# Substitutions in a nanobody designed against a DUF7666 protein

The target is a DUF7666 domain-containing protein from Eubacteriales. The site comprises a largely hydrophobic helix face, a neighbouring strand and nearby loops.

Target sequence: MIAYKAFQKNLSCLGFQYKETEWNYTEKAACRKTGFHCAENPLDCLIYYSNPDLAQYCVVEVAGERQEEGDDSKIACTQLRIVRRLTLLELLIEGVAYMLQYPHRRLSKIIQIEKGSPMGGFTVVRGKHPIGKGRKDTILLLIREDIKGNIVNFSVIIIDGKEYVPNVYYDFDGRKAEE

Starting nanobody (VHH) sequence: EVQLVESGGGVVQPGGSLRLSCAASGFTFSDYSMYWYRQAAGIERELIASIFSSGITLYVKSVKGRFTISRDNSENTMYLQMNSLRAEDTGLYYCAKGPKSKRILKYQSPDEIKYWGQGTLVTVSS

This is the structural model for those sequences.
Amino acid sequence: MIAYKAFQKNLSCLGFQYKETEWNYTEKAACRKTGFHCAENPLDCLIYYSNPDLAQYCVVEVAGERQEEGDDSKIACTQLRIVRRLTLLELLIEGVAYMLQYPHRRLSKIIQIEKGSPMGGFTVVRGKHPIGKGRKDTILLLIREDIKGNIVNFSVIIIDGKEYVPNVYYDFDGRKAEE
Amino acid sequence: EVQLVESGGGVVQPGGSLRLSCAASGFTFSDYSMYWYRQAAGIERELIASIFSSGITLYVKSVKGRFTISRDNSENTMYLQMNSLRAEDTGLYYCAKGPKSKRILKYQSPDEIKYWGQGTLVTVSS
Repeated sequence: MIAYKAFQKNLSCLGFQYKETEWNYTEKAACRKTGFHCAENPLDCLIYYSNPDLAQYCVVEVAGERQEEGDDSKIACTQLRIVRRLTLLELLIEGVAYMLQYPHRRLSKIIQIEKGSPMGGFTVVRGKHPIGKGRKDTILLLIREDIKGNIVNFSVIIIDGKEYVPNVYYDFDGRKAEE
Repeated sequence: EVQLVESGGGVVQPGGSLRLSCAASGFTFSDYSMYWYRQAAGIERELIASIFSSGITLYVKSVKGRFTISRDNSENTMYLQMNSLRAEDTGLYYCAKGPKSKRILKYQSPDEIKYWGQGTLVTVSS
């Protein structure tokens, strides 16, 4: 099973040092108690690891005994392998793919509706006329919905301090927007 | 003039593999997102995979884990490796030119796409 996990930069999490090239093992898995923890929804990695300067995001494979519970797509498992490292941008794009594949599943808590402000290194907004702002190096992910709430398009804007400046709202097309 | 030429289609048994190619010319290939669409008989074209100018990929659920999109910017060619093929994968496979942007990535609907190849037929049958 493929899932997503945020680590500290050294590939550690909660005191456990993960091996990058092989399977990691533990004896028991219970959500929020024991075992390795990851998320089925890539965007749920960002709830607690929102700063890409402090986190390493990865695609992981989960196996062995596992438990799924809660409202944040969390999976506890006994076997975990790091498949590849992801940048924040790559994780966000995996999150768009997840929402396109599972349009009726609940939205991650990091998603803002119609208008959004930076959360760590990102601003993710869904809406009919989504607008967002960020700090320098913030990634804006603006997701346009139709009247039924279906995703019809998305746009990624990076606040580089040149073409796109901090603390200014931008719309889906990259134009400055009114607050 | 923009040209996109698909190749690699054919007849294959269920569970088999095919590799499609899309040779591109008439634009700076490495600057553009590229798409694979497919069209079954009597159905509108559907997006199956995207590869952005950055190399980031996106797949629909029905092919995720079975298909791999890739690009070789030195050869101006996009690829689709199709594994574990099923009868429902039968159809015409089109490559399409996406938007130019090194800082803005856009998902385009088929109605907004100007440049398509002619398609390559994939038939999955016993």

All structures and outcomes are computed predictions, and none has been confirmed by experiment. Numbering is sequential along each chain. Each mutant is compared with the parent sequence, the best design up to that point.

## Leucine 105 to valine, tyrosine 107 to arginine

With these CDR3 substitutions, the binder is predicted to underperform the starting sequence. Neither design can be placed reliably on the target, so contacts offer no explanation.

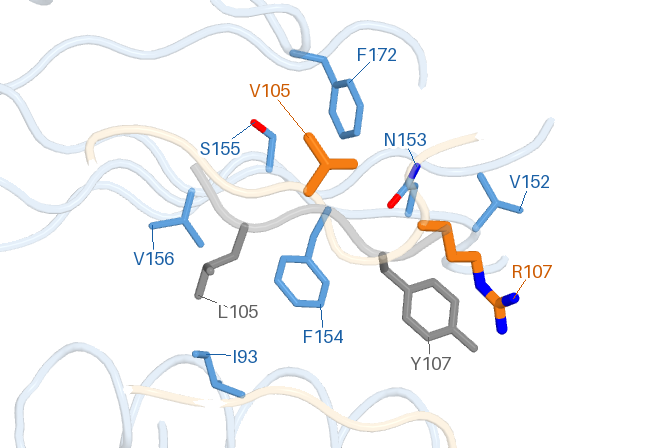
Binder Val105 and Arg107 are shown near target Asn153, Phe154 and Ser155, with old side chains gray, new ones orange and target residues blue. Each close-up shows one of several predicted models, with close polar atoms joined by dashes; the discussion ignores those that don't recur across predictions.

## Lysine 106 to glycine, glutamine 108 to leucine

Predicted binding rises sharply with this pair, which is carried forward. A defined pose emerges in which binder Gly106 and Leu108 form backbone hydrogen bonds with target Phe154 and Val152, respectively, as paired strands do. Leu108 also rests against target Leu100, Ile151 and Val152. Glycine may permit a close approach while leucine suits the nonpolar patch, but their contributions cannot be separated.

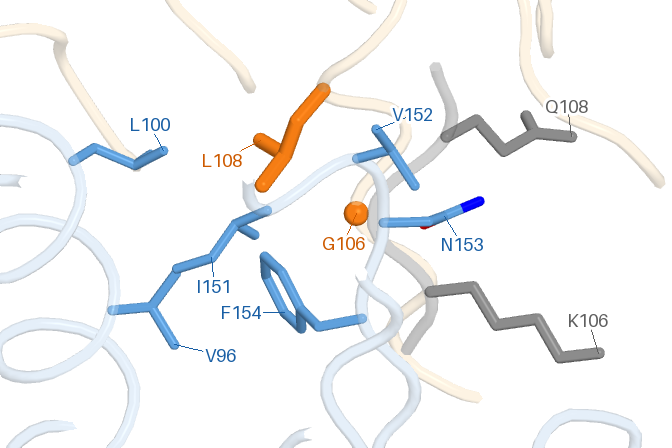
Binder Gly106 and Leu108 are shown with target Leu100, Val152 and Phe154, with the old binder superposed on the new pose.

## Arginine 103 to asparagine, leucine 108 to aspartate

If the binder acquires these substitutions, the complex is expected to be far less stable. In the parent, Arg103 hydrogen-bonds to target Ser155 and the Phe172 backbone; the mutant has no reliable placement. Shortening that side chain and bringing a charge to the nonpolar patch could both contribute.

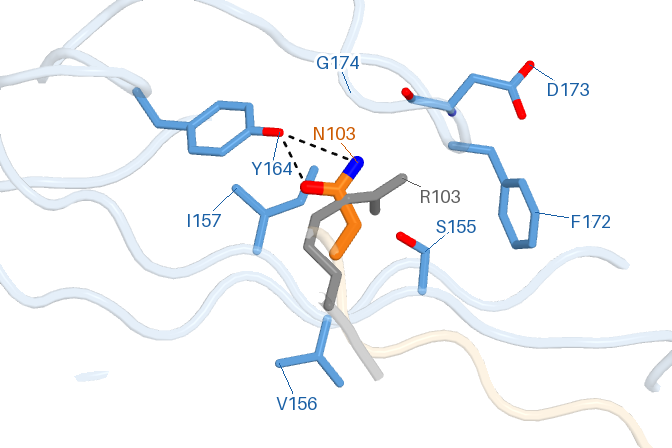
Binder Asn103 is shown with target Ser155, Tyr164 and Phe172.

## Arginine 103 to tyrosine, tyrosine 107 to histidine

This mutant is predicted to underperform the parent sequence. Binder Tyr103 lies against target Phe154 and Val156 without arginine's hydrogen bonds, and position 107 loses contact with target Asn153. The salt bridge from binder Lys64 to target Glu94 also disappears, suggesting a disturbance beyond CDR3.

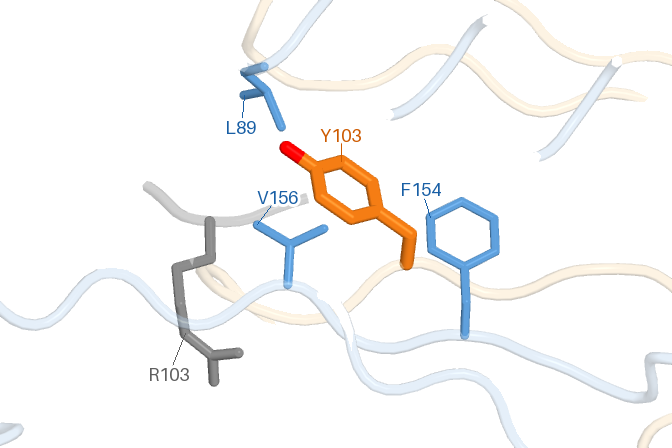
Binder Tyr103 is shown with target Leu89, Phe154 and Val156, with the old binder superposed on the new pose.

## Phenylalanine 52 to valine, glutamate 112 to tryptophan

Predicted binding falls steeply with these substitutions. In the parent, Phe52 of CDR2 contacts target Phe154, and Glu112 forms a salt bridge with target Arg144. The mutant's pose is uncertain, perhaps because valine cannot replace the aromatic contact or tryptophan is too bulky.

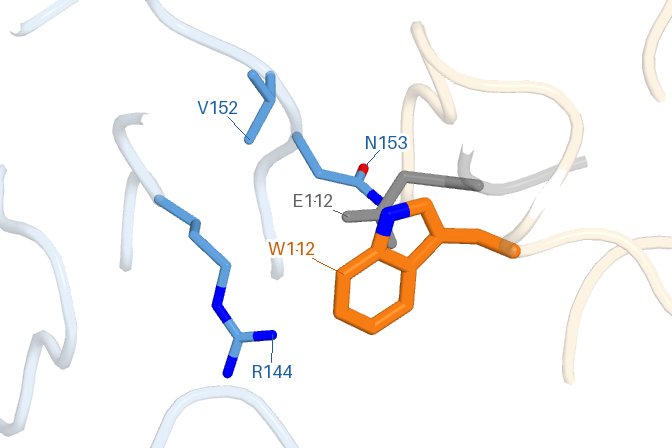
Binder Trp112 is shown with target Arg144, Val152 and Asn153.

## Glycine 106 to alanine, tyrosine 107 to tryptophan

With both residues enlarged, the modelled complex is far less stable. The parent residues lie along target Asn153 and Phe154, whereas the mutant adopts no dependable pose. Added bulk at either position may hinder strand pairing.

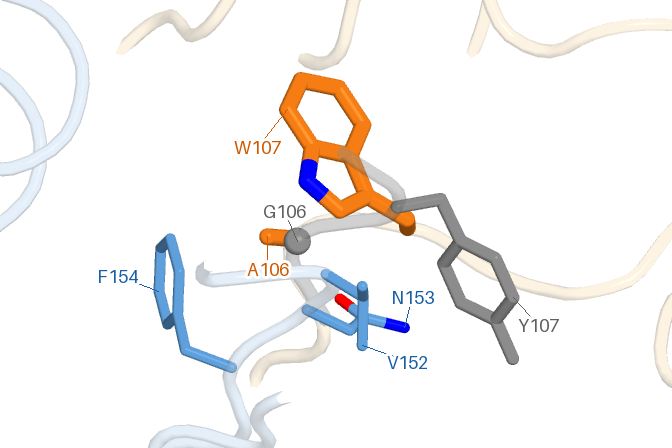
Binder Ala106 and Trp107 are shown with target Val152, Asn153 and Phe154.

## Isoleucine 104 to asparagine, glycine 106 to histidine

This binder is predicted to fall short of the parent sequence. Asn104 keeps the backbone bond to target Val156 but lacks isoleucine's nonpolar contacts with target Leu89 and Val156. Binder His106 only grazes target Phe154, without glycine's backbone bonds. Either loss could account for the decline.

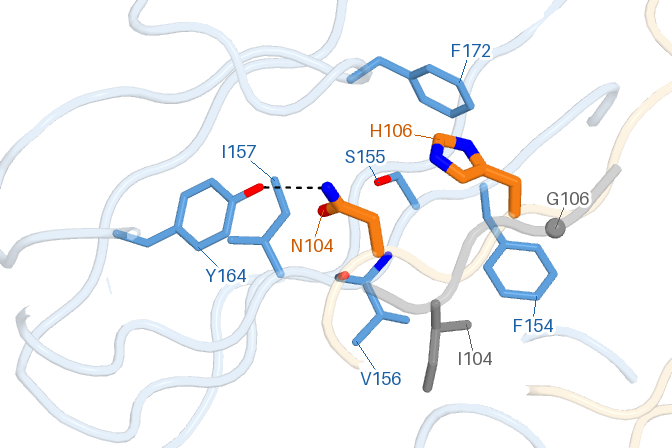
Binder Asn104 and His106 are shown with target Phe154 and Val156, with the old binder superposed on the new pose.

## Arginine 103 to histidine, serine 109 to arginine

Computed binding goes down with this pair. Binder His103 retains arginine's contacts, but Arg109 loses serine's backbone bond to target Val152 and sits near target Arg144. Charge repulsion may explain why the pose shifts and binder Lys61 and Lys64 lose their contacts with the target helix.

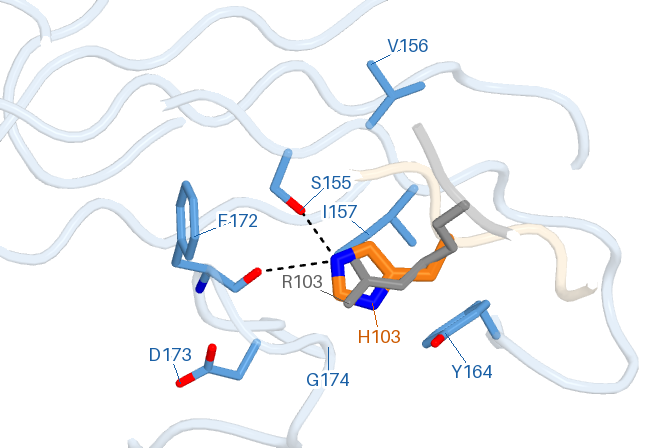
Binder His103 is shown with target Ser155, Tyr164 and Asp173.

## Leucine 58 to phenylalanine, glutamate 112 to glycine

Once the binder acquires these substitutions, the complex is predicted to be more stable, and both are retained. Phe58 in CDR2 keeps leucine's contacts with target Ile93, Val96, Leu100 and Phe154 and adds Ala97, plausibly covering the helix more fully. Binder Gly112 gives up the salt bridge to target Arg144, which appears dispensable in this background.

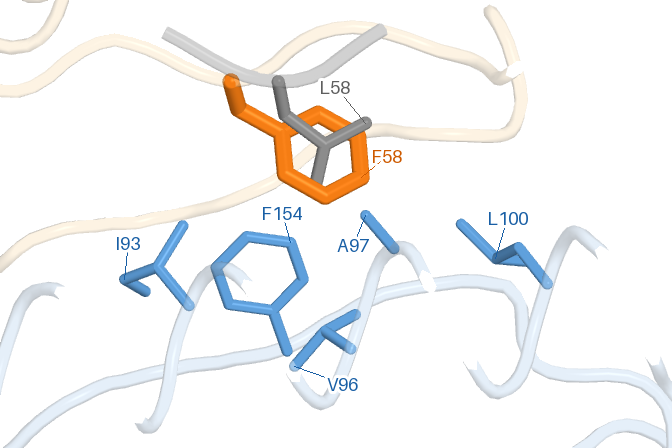
Binder Phe58 is shown with target Ile93, Val96, Ala97, Leu100 and Phe154.

## Leucine 105 to isoleucine, lysine 114 to aspartate

This mutant is predicted to outperform the parent sequence and replaces it. Binder position 105 exchanges contact with target Ser155 for Phe172, a more natural partner for an aliphatic side chain, and binder Leu108 gains a backbone bond to target Asn153. Neither residue at binder position 114 contacts the target consistently, although an indirect contribution remains possible.

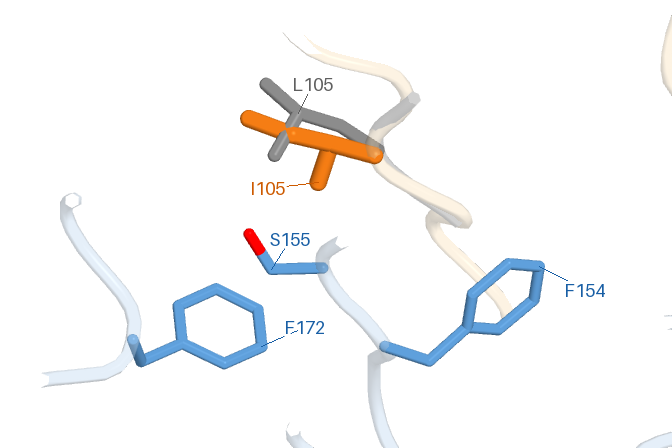
Binder Ile105 is shown with target Phe154, Ser155 and Phe172.

## Isoleucine 105 to glutamate, leucine 108 to histidine

Predicted binding drops greatly with this pair. Binder Glu105 loses contact with target Phe172. His108 keeps the backbone bond to target Val152 and still meets Leu100, but no longer packs against Val152 or Phe154. Both replacements probably match these nonpolar surfaces poorly.

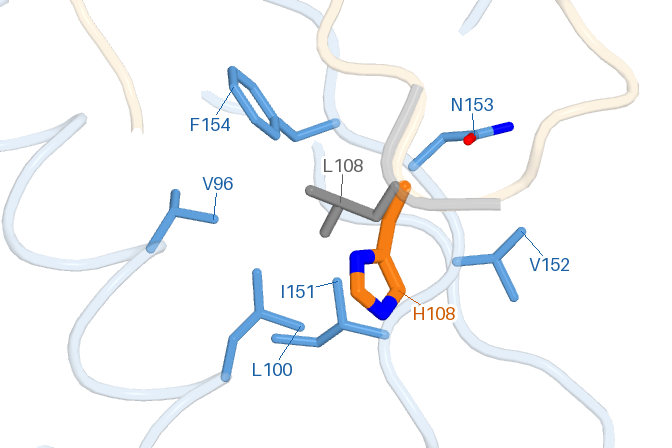
Binder His108 is shown with target Leu100, Val152 and Phe154.

## Lysine 102 to arginine, arginine 103 to asparagine

Given these substitutions, the complex is expected to be less stable. Binder Arg102 gains a hydrogen bond to target Tyr164, where lysine had no lasting contact. Asn103 still bonds to target Ser155 and Phe172 but loses Tyr164 and Asp173, suggesting that an adjacent arginine cannot make up for the shorter reach.

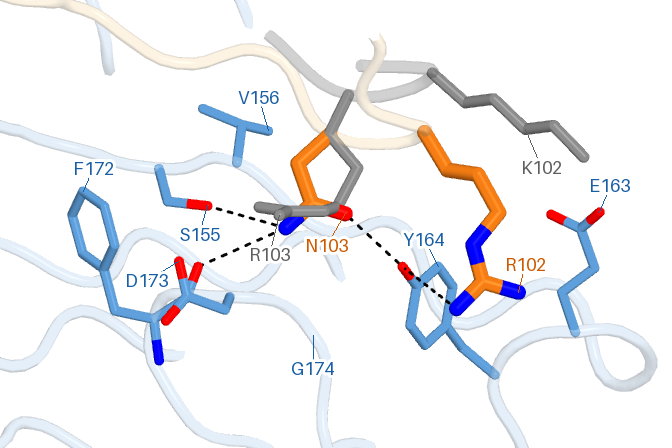
Binder Arg102 and Asn103 are shown with target Ser155, Tyr164 and Asp173.

## Glycine 106 to leucine, leucine 108 to phenylalanine

This binder is predicted to underperform the parent sequence by a wide margin. Strand pairing persists and Leu106 adds packing against target Phe154. However, binder Phe52 loses that same residue, and Phe58 loses target Ile93 and Val96. The larger CDR3 side chains may crowd CDR2 away.

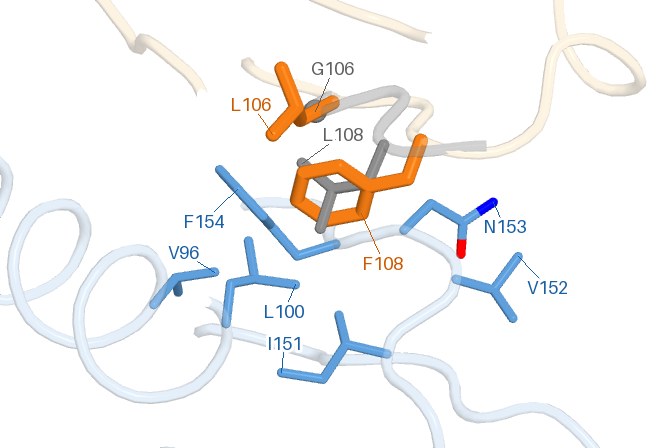
Binder Leu106 and Phe108 are shown with target Leu100, Val152 and Phe154.

## Phenylalanine 58 to leucine, arginine 103 to lysine

Modelled binding falls sharply despite the conservative chemistry. Binder Leu58 keeps target Ile93 and Phe154 but loses Val96, Ala97 and Leu100. Lys103 bonds to the backbone of target Asp173 but no longer to Ser155 or Phe172, and binder Ile105 also loses target Phe172. Weakening helix and loop contacts together may explain the size of the effect.

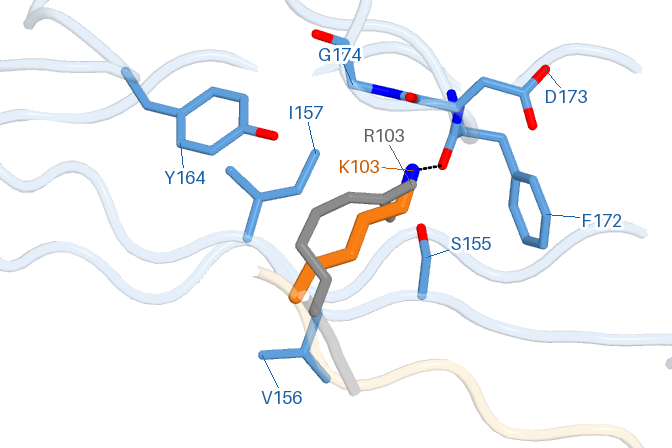
Binder Lys103 is shown with target Ser155, Phe172 and Asp173.

## Glycine 106 to leucine, leucine 108 to arginine

If the binder takes on this pair, the predicted complex is less stable. Strand pairing survives, and Leu106 again lies against target Phe154. Binder Arg108 keeps target Leu100 and Val152 and bonds to the Ile151 backbone, but loses Phe154. The contacts do not clearly explain the decline. Alongside Leu106, arginine costs less than phenylalanine, perhaps because it is more flexible.

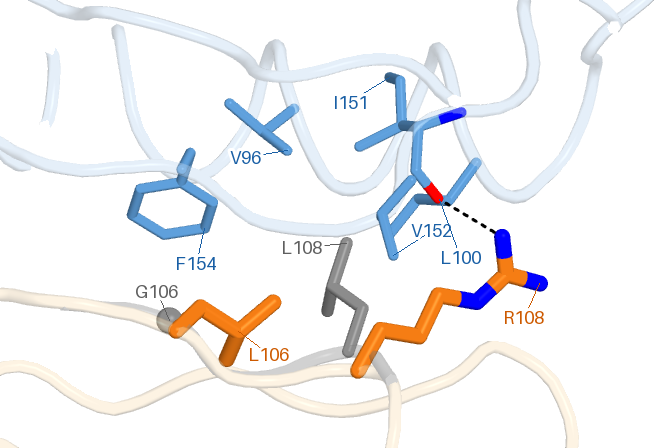
Binder Leu106 and Arg108 are shown with target Leu100, Ile151 and Phe154.

## Final design and target preferences

The best design carries Phe58, Ile105, Gly106, Leu108, Gly112 and Asp114. It has a confidently modelled interface and is predicted to bind far better than the starting nanobody.

Final sequence: EVQLVESGGGVVQPGGSLRLSCAASGFTFSDYSMYWYRQAAGIERELIASIFSSGITFYVKSVKGRFTISRDNSENTMYLQMNSLRAEDTGLYYCAKGPKSKRIIGYLSPDGIDYWGQGTLVTVSS

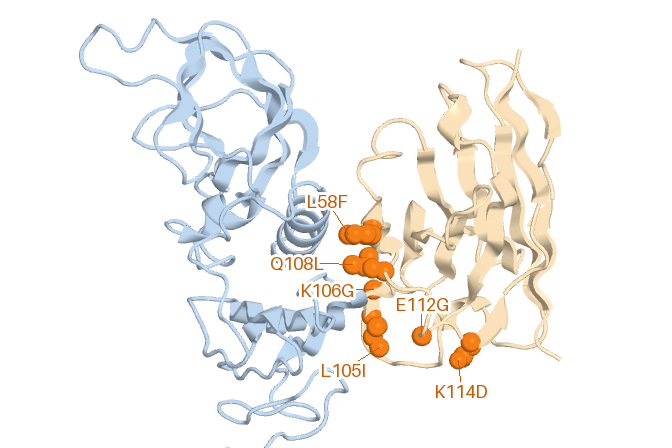
The final complex is shown with the target pale blue, the binder pale orange and side chains that differ from the start as orange spheres.

The predictions favor a CDR3 that pairs with the target strand, joining the backbone of binder residues 104, 106, 108 and 109 to target Val156, Phe154 and Val152. Side-chain preferences are inferred from paired substitutions. They point to glycine at binder position 106, aliphatic residues at 104, 105 and 108, and arginine at 103, whose long side chain bonds to target Ser155 and the backbone of Phe172 and Asp173.

In CDR2, the predictions favor aromatic residues, with Phe52 against target Phe154 and Phe58 across the hydrophobic helix face, supported by the salt bridge from framework Lys64 to target Glu94. They disfavor designs with added bulk at binder position 106, polar or charged replacements at the aliphatic positions, an aromatic ring at 108, or a positive charge at 109 beside target Arg144.